A tryptophan on one of the target's helices is the most distinctive residue of this site, which also takes in neighboring strands and loops. The target was a cyclic nucleotide-binding domain-containing protein from the Terrabacteria group, possibly just one domain of it, and the binder was a 93-residue helical miniprotein. All the structures and binding outcomes here came from computation, and none was measured in an experiment.

Target sequence: MKMLAGVPLFEGLSKGDLTKIAKSAKEVTHREGAVLAREGQSGLGFFLITDGTAGVKVGGRTATRLGSGDFFGEISLLDGGPRTATVTAETEVTTLGLTPWVFKRLVDSNPSIASKLLKVMAERLRASSKDPRQ

Starting binder: MSLEELQKKLKEAMEAGDKEKALELAKKLKEAAIKEMEKEAKSEELRKEFKKIKNYLNAAEEQLDIDLLIEFFPQVVLEGVKVFKELVEKANQ

Modelled complex:
Amino acid sequence: MKMLAGVPLFEGLSKGDLTKIAKSAKEVTHREGAVLAREGQSGLGFFLITDGTAGVKVGGRTATRLGSGDFFGEISLLDGGPRTATVTAETEVTTLGLTPWVFKRLVDSNPSIASKLLKVMAERLRASSKDPRQ
Amino acid sequence: MSLEELQKKLKEAMEAGDKEKALELAKKLKEAAIKEMEKEAKSEELRKEFKKIKNYLNAAEEQLDIDLLIEFFPQVVLEGVKVFKELVEKANQ
């Protein structure tokens, strides 16, 4: 519960909502080298990294790295499409996983989460366009 | 074997560090869940929703890394059943 309250994505959530997330989230430890999400496959969950580093590749090219407080899997859950990137553990990685149904309910119930997700998506779009002003 | 019995055995296998057994039980949990939902999918609407959940669970089993299959997938299976049972309850009202 306290650990979830410090996560930027969950900032401003009620104690009740944080309790629901804590009860529903599943902590998973991934070995170094594990493929956490594979480009082109079905969206199977939302994952928040709590420890470790993961690399993100799009079309086989390194796009970015994710660390504690970062998340992945949100795009395919939001639009119903396939995973847009491959995420691979570069160290041992610990995540908190949410099922698609829990994630959808959380987003539908909390406009602040939707706003923060839009910001992350905009930042990712800007990085891929190679126009740092957008 | 019931979903409850499979959950108990899965917890025991994970506590024992027996990843091979845990993986086997996670797959059995999916199959038991699918059978349970299929029995209750008695209308065209419910059969449609059952197939969506079944297809999602099958895709997850094929695509997830072993750590996710052992530690995350069982929760996905059980929540899928819960979602389906809520639809069955609504249909009975």
């Amino acid at each position: 519960m306290k650990m979830l309250a410090g996560v930027p994505l969950f900032e401003g959530l009620s104690k009740g909502d944080l309790t629901k997330i804590a009860k529903s989230a599943k902590e998973v430890t991934h070995r170094e080298g594990a493929v956490l999400a594979r480009e082109g496959q079905s969206g199977l969950g939302f994952f928040l990294i709590t420890d470790g580093t993961a690399g993100v590749k799009v079309g086989g090219r390194t796009a970015t790295r994710l660390g504690s407080g970062d998340f992945f899997g949100e795009i395919s859950l939001l639009d119903g499409g396939p995973r847009t990137a491959t995420v691979t553990a570069e160290t041992e990685v610990t995540t908190l996983g949410l099922t698609p149904w829990v994630f959808k309910r959380l987003v539908d119930s909390n406009p602040s989460i939707a706003s923060k997700l839009l910001k992350v998506m905009a930042e990712r779009l800007r990085a891929s366009s190679k126009d740092p002003r957008q | 074997m019931s979903l409850e019995e499979l959950q108990k055995k899965l917890k025991e296998a994970m506590e024992a560090g027996d990843k091979e057994k845990a993986l086997e039980l996670a797959k059995k949990l999916k199959e038991a869940a699918i059978k349970e939902m299929e029995k209750e999918a008695k209308s065209e609407e419910l059969r449609k929703e059952f197939k969506k959940i079944k297809n999602y669970l099958n895709a997850a089993e094929e695509q997830l890394d072993i750590d996710l299959l052992i530690e995350f997938f069982p929760q996905v299976v059980l929540e899928g059943v819960k979602v389906f049972k809520e639809l069955v309850e609504k249909a009975n009202q």

The binder initially met the target with its third and fourth helices and the loop between them. Its Tyr56, Val76, Glu79 and Val83 gathered around that tryptophan, Trp101. Its Phe72 lay across the target's Phe47 and the stretch from Gly97 to Thr99, while its Asp65 and Asp67 formed salt bridges with the target's Arg31. Each variant was made from the working design, the best one up to that point, and judged against it.

With F72L, predicted binding went down. On the binder's fourth helix, Phe72 had covered the target's Gly45, Phe47, Gly97, Leu98 and Thr99. Leucine kept Phe47 and Gly97 and reached Lys26 and Leu44, but let go of the rest. A glycine leaves the target's backbone exposed, and a flat ring probably covers such a surface better than a branched chain.

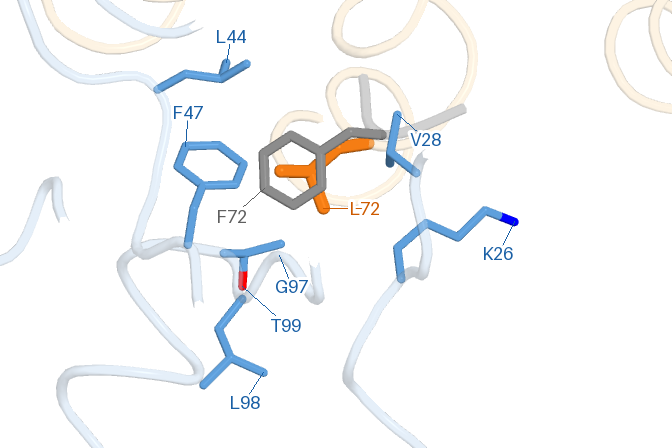
F72L, with the old side chain in gray, the new one in orange, and target residues including Phe47, Gly97 and Thr99 in blue. The close-ups each come from a single predicted structure, whose polar contacts are dashed; the text follows the consensus of the predictions, so the two can differ.

The set Q63M/I66V/F72T/E79A was predicted to underperform the working design by a wide margin. The binder could no longer be placed reliably, so there were no new contacts to read. The set removed the ring at 72, along with the polar groups through which Gln63 had bonded to the target's Ser42 backbone and Glu79 to its Thr99. Any of these losses could have contributed.

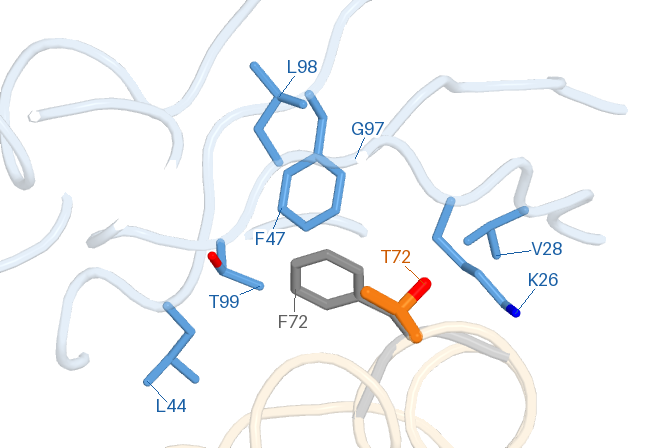
F72T, with the variant laid onto the earlier design's pose, near the target's Phe47, Gly97 and Thr99.

Where Y56E/D65N/I66M/L68V was introduced, predicted affinity slipped. On the third helix, Tyr56 had rested against the target's Leu44, Pro100 and Trp101, whereas glutamate found no lasting partner on this largely nonpolar surface. Asn65 traded the Arg31 salt bridge for a hydrogen bond to the target's Val35 backbone, and Met66 stayed clear. Val68, shorter than leucine, only grazed the target's His30 and Phe47. The cost could not be assigned to one mutation.

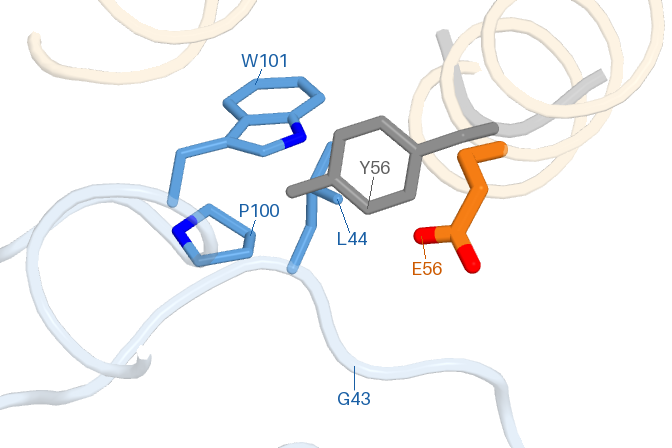
Y56E beside the target's Leu44, Pro100 and Trp101.

For L68F/E71Y/V76P/V83F, all on the fourth helix, computed binding fell. Phe68 exchanged the target's Val28 for Leu36, but the other new rings made little contact, Tyr71 merely brushing the target's Lys26 and Val28, and Phe83 its Trp101. Pro76 kept the target's Thr99 and lost Trp101. Proline also lacks the backbone NH that a helix uses for hydrogen bonding, so it may have strained the binder.

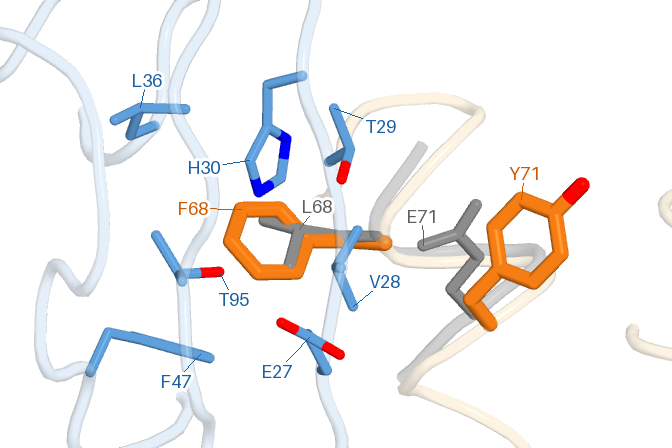
L68F and E71Y near the target's Val28, His30, Leu36 and Phe47.

E71Q outperformed the working design in the prediction and was carried forward. Glutamate had simply leaned on the target's Val28, and glutamine kept that contact while adding a hydrogen bond to the backbone of Thr29. The two are nearly the same size, but only the amide can donate a hydrogen bond, which probably suited this strand. Nearby, the binder's Asp67 gained the target's His30 and its Phe72 gained Val28 and Leu44, although Leu68 left Val28.

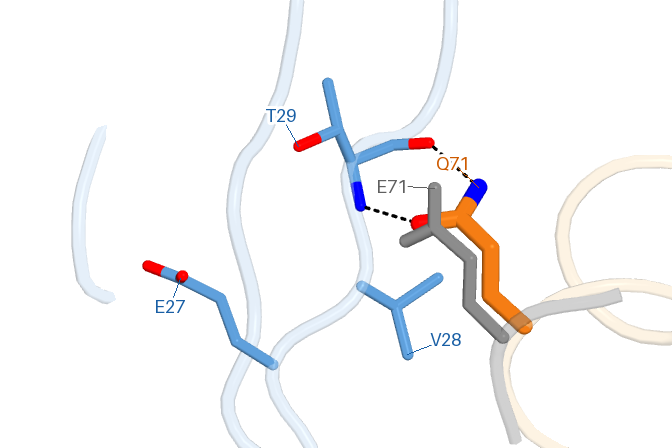
E71Q alongside the target's Glu27, Val28 and Thr29.

When Q63N was made, predicted affinity was preserved, and the working design stayed as it was. At the end of the third helix, glutamine had touched the target's Gln41 and bonded to the Ser42 backbone. The shorter asparagine bonded to Gln41 instead, apparently an even trade.

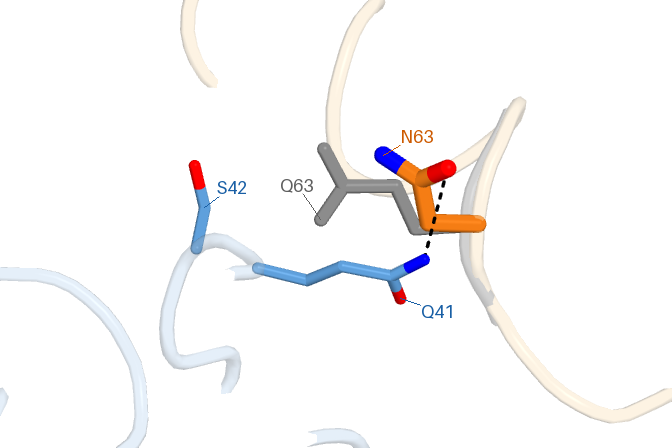
Q63N next to the target's Gln41 and Ser42.

With D67E, modelled binding dropped. At the start of the fourth helix, aspartate had sat against the target's His30 and engaged Arg31 through both a backbone hydrogen bond and a salt bridge. Glutamate made only glancing contact with the target's Val28 and Thr29, and the binder's Asp65 lost its salt bridge too. Since the charge was unchanged, the extra methylene probably put the carboxylate in the wrong place.

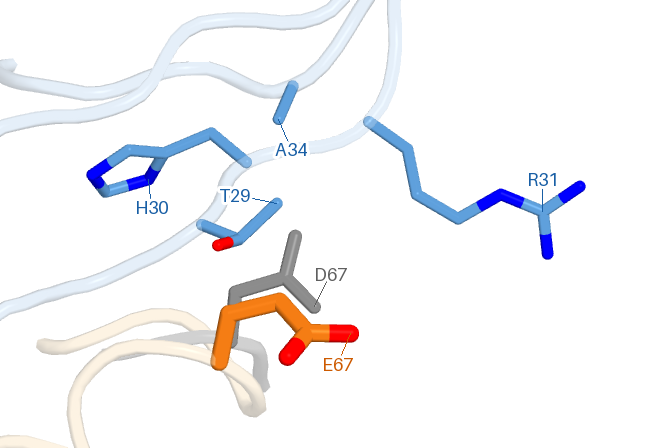
D67E near the target's Thr29, His30 and Arg31.

G80W roughly matched the working design in predicted binding and was not kept. Glycine, on the fourth helix, had lain just within reach of the target's Trp101, yet the much larger tryptophan made no consistent contact. The binder's Tyr56 also lost Pro100, Trp101 and its bond to the Leu44 backbone. The contacts did not explain why this cost so little.

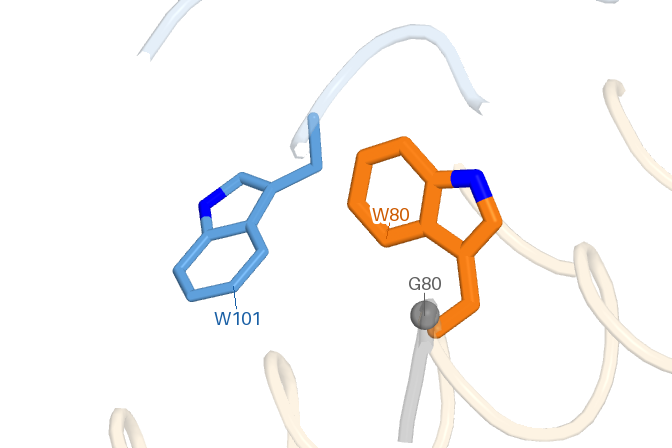
G80W beside the target's Trp101.

Where F72I was made, computed affinity declined. Isoleucine retained most of the ring's partners but lost the target's Leu98. The binder's Phe73 picked up Leu44, while Tyr56 lost its bond to that residue's backbone. As with leucine, a nonpolar side chain was not enough, suggesting that the ring's breadth mattered.

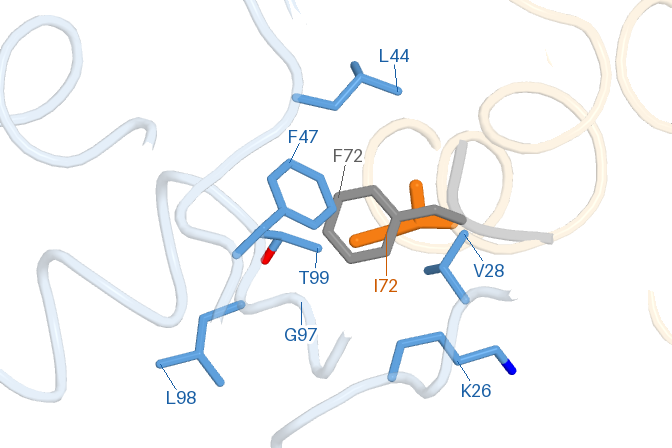
F72I against the target's Phe47, Gly97, Leu98 and Thr99.

For Q71H, predicted binding went down. Histidine still touched the target's Val28 but missed the Thr29 backbone, perhaps because a rigid ring cannot aim its donor as glutamine can. The salt bridge from the binder's Asp65 and the contact between Asp67 and the target's His30 also disappeared.

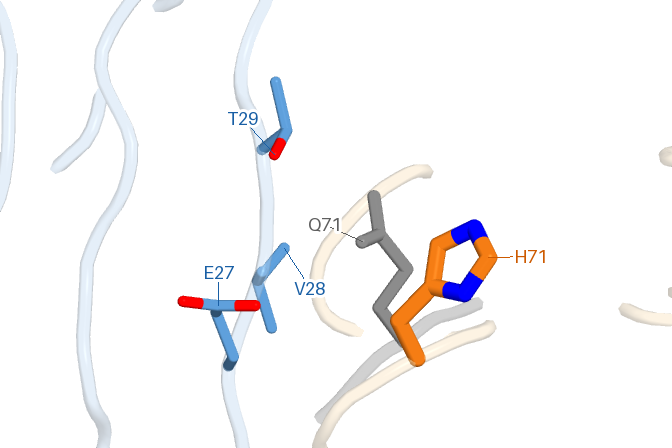
Q71H alongside the target's Val28 and Thr29.

The set Y56F/Q63N/D65S/Q71H fell far short of the working design in the prediction. Phe56 kept the target's Leu44, Pro100 and Trp101 but, lacking a hydroxyl, could not bond to the Gly43 and Leu44 backbone. Asn63 bonded to the target's Gln41, and His71 again missed Thr29. Ser65 gave up its salt bridge, and the unchanged Asp67 lost its hold as well, so neither position engaged the target's Arg31. That plausibly added to the cost already seen with Q71H alone.

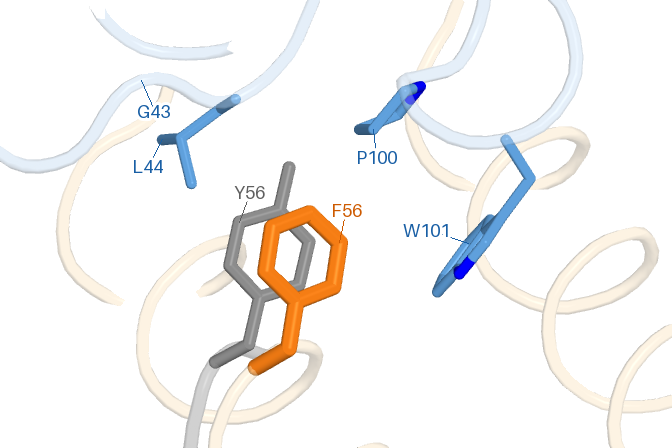
Y56F near the target's Gly43, Leu44, Pro100 and Trp101.

With D65L/I66L/D67Y/V83I, predicted affinity fell steeply, and the binder had no trustworthy placement. The mutations at 66 and 83 were conservative, whereas the others replaced both carboxylates facing the target's Arg31 with uncharged, bulkier groups. Losing that charge pairing was the likeliest cause, though it was not isolated.

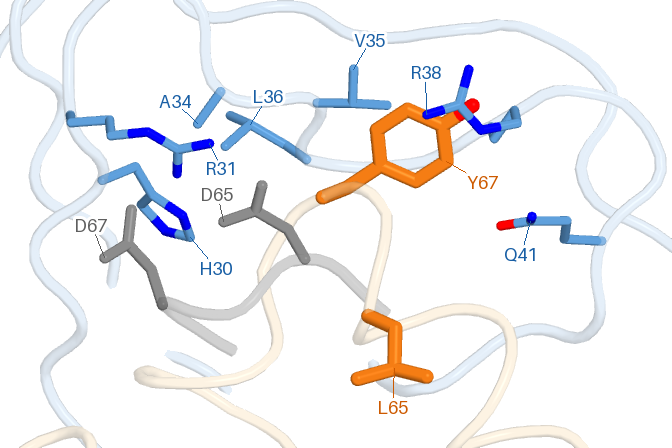
D67Y and D65L, with the variant laid onto the earlier design's pose, near the target's His30, Arg31 and Val35.

F72L, now tried with Gln71 present, again lowered computed binding. Leucine held the target's Lys26, Leu44, Phe47 and Thr99 but lost Val28, Gly97 and Leu98. Contact with Leu98 had thus vanished in both leucine variants and the isoleucine one, consistent with only the ring spanning the whole patch.

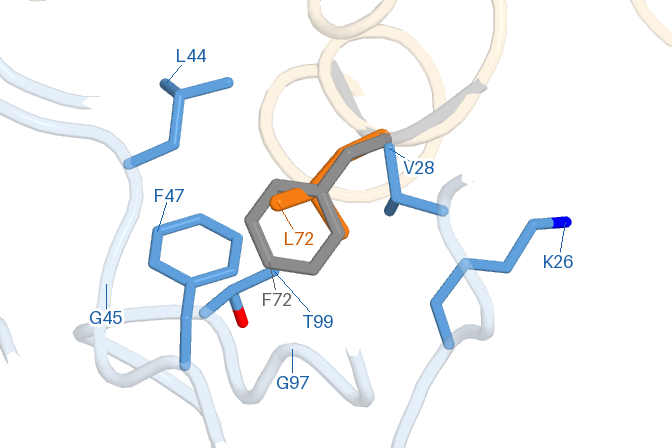
F72L among the target's Val28, Phe47, Gly97 and Thr99.

E79D was predicted to outperform the working design and replaced it. Like glutamate, aspartate hydrogen-bonded to the target's Thr99 and lay against Thr99 and Trp101. Elsewhere, the binder's Tyr56 lost Pro100 and its Leu44 backbone bond, and Gln75 lost a bond to the target's Ser24 backbone. The contacts therefore did not account for the gain, although a shorter side chain may give up less freedom in making the same bond.

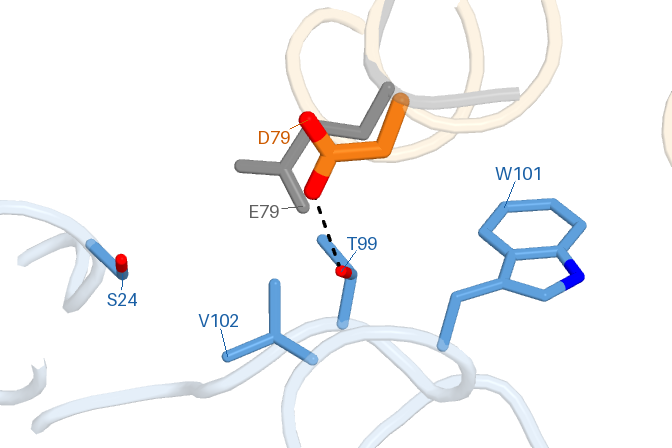
E79D beside the target's Thr99 and Trp101.

Where Q63N was made on this new background, modelled affinity held steady, and the mutation was again left out. Asparagine added a hydrogen bond to the existing contact with the target's Gln41, and the binder's Tyr56 regained the Leu44 backbone. Neither brought a clear benefit.

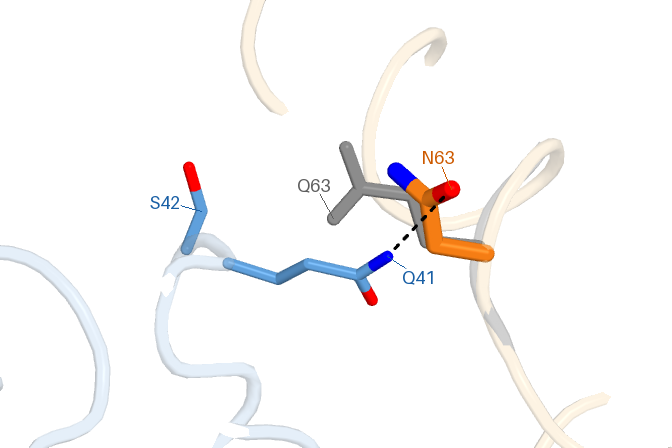
Q63N with the target's Gln41 and Ser42.

For K19R/Y56F/Q63H/E86D, predicted binding stayed put, so the working design was retained. Position 19, on the second helix, was away from the interface. Phe56 lost the bond to the target's Gly43 backbone but kept Trp101 and added Pro100, and His63 still touched Gln41. Asp86, on the fourth helix, lost the salt bridge that glutamate had made with the target's Arg105. Either these changes were minor or they offset one another.

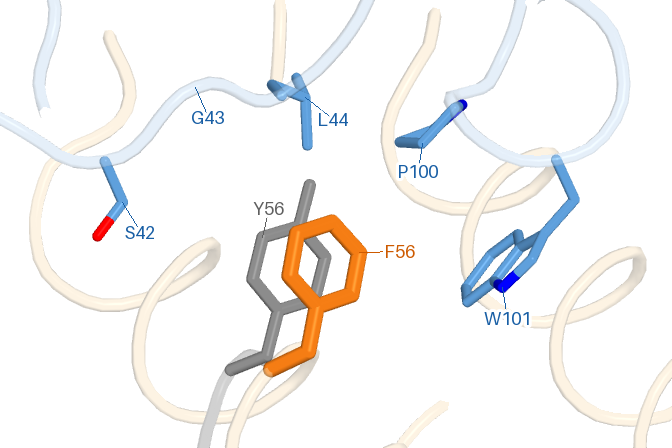
Y56F near the target's Gly43, Pro100 and Trp101.

The set Y56F/Q63N/L64V/G80A came out ahead of the working design in the prediction and was adopted. Phe56 gave up the Gly43 bond but contacted the target's Leu44 as well as Trp101. Asn63 stayed against the target's Gln41, and Val64, in the loop, stayed against Leu44. Ala80 turned glycine's marginal contact with Trp101 into proper packing, and alanine generally stabilizes a helix better. Closer nonpolar contact was a reasonable explanation, but no single mutation could take the credit.

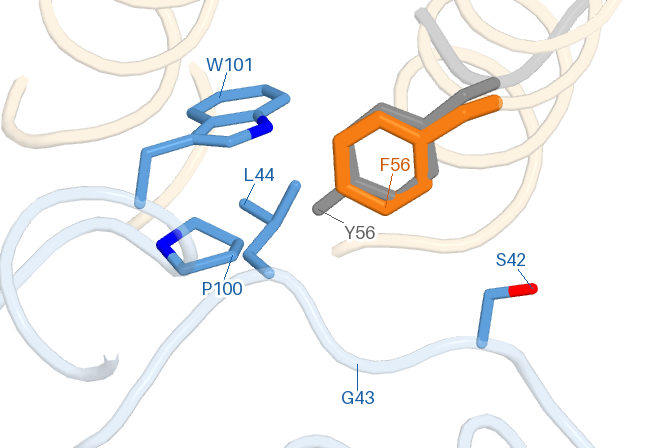
Y56F with the target's Gly43, Leu44 and Trp101.

That variant was the best overall. It carried Y56F/Q63N/L64V/E71Q/E79D/G80A, had a confidently modelled interface, and was predicted to bind far better than the starting design.

Final binder: MSLEELQKKLKEAMEAGDKEKALELAKKLKEAAIKEMEKEAKSEELRKEFKKIKNFLNAAEENVDIDLLIQFFPQVVLDAVKVFKELVEKANQ

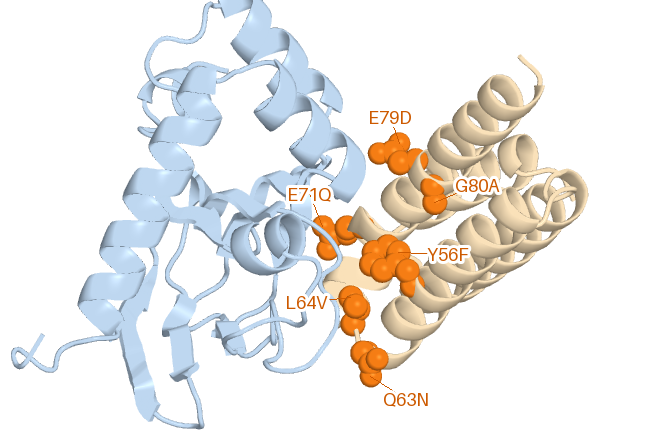
The whole final complex, with the target in pale blue, the binder in pale orange, and side chains that differ from the start as orange spheres.

For this target, the predictions favored a binder with phenylalanine at 72, spread over the target's Phe47 and Gly97 to Thr99, and aspartates at 65 and 67 facing its Arg31. They preferred glutamine at 71, donating to the target's Thr29 backbone, and aspartate at 79, bonding to its Thr99. Around the target's Trp101 and Leu44, the best design placed a ring at 56, apparently with no need for a hydroxyl, and compact nonpolar side chains at 60, 64, 76, 80 and 83. Leu68 covered the target's His30 and Phe47, while position 63 tolerated either amide.

The clearest things to avoid were aliphatic replacements at 72, a longer acid at 67 and histidine at 71, each of which lowered predicted binding alone. Removing the acids facing Arg31, or putting glutamate at 56 or proline at 76, also looked unfavorable, though only in combination with other mutations. Tryptophan at 80 offered no predicted gain.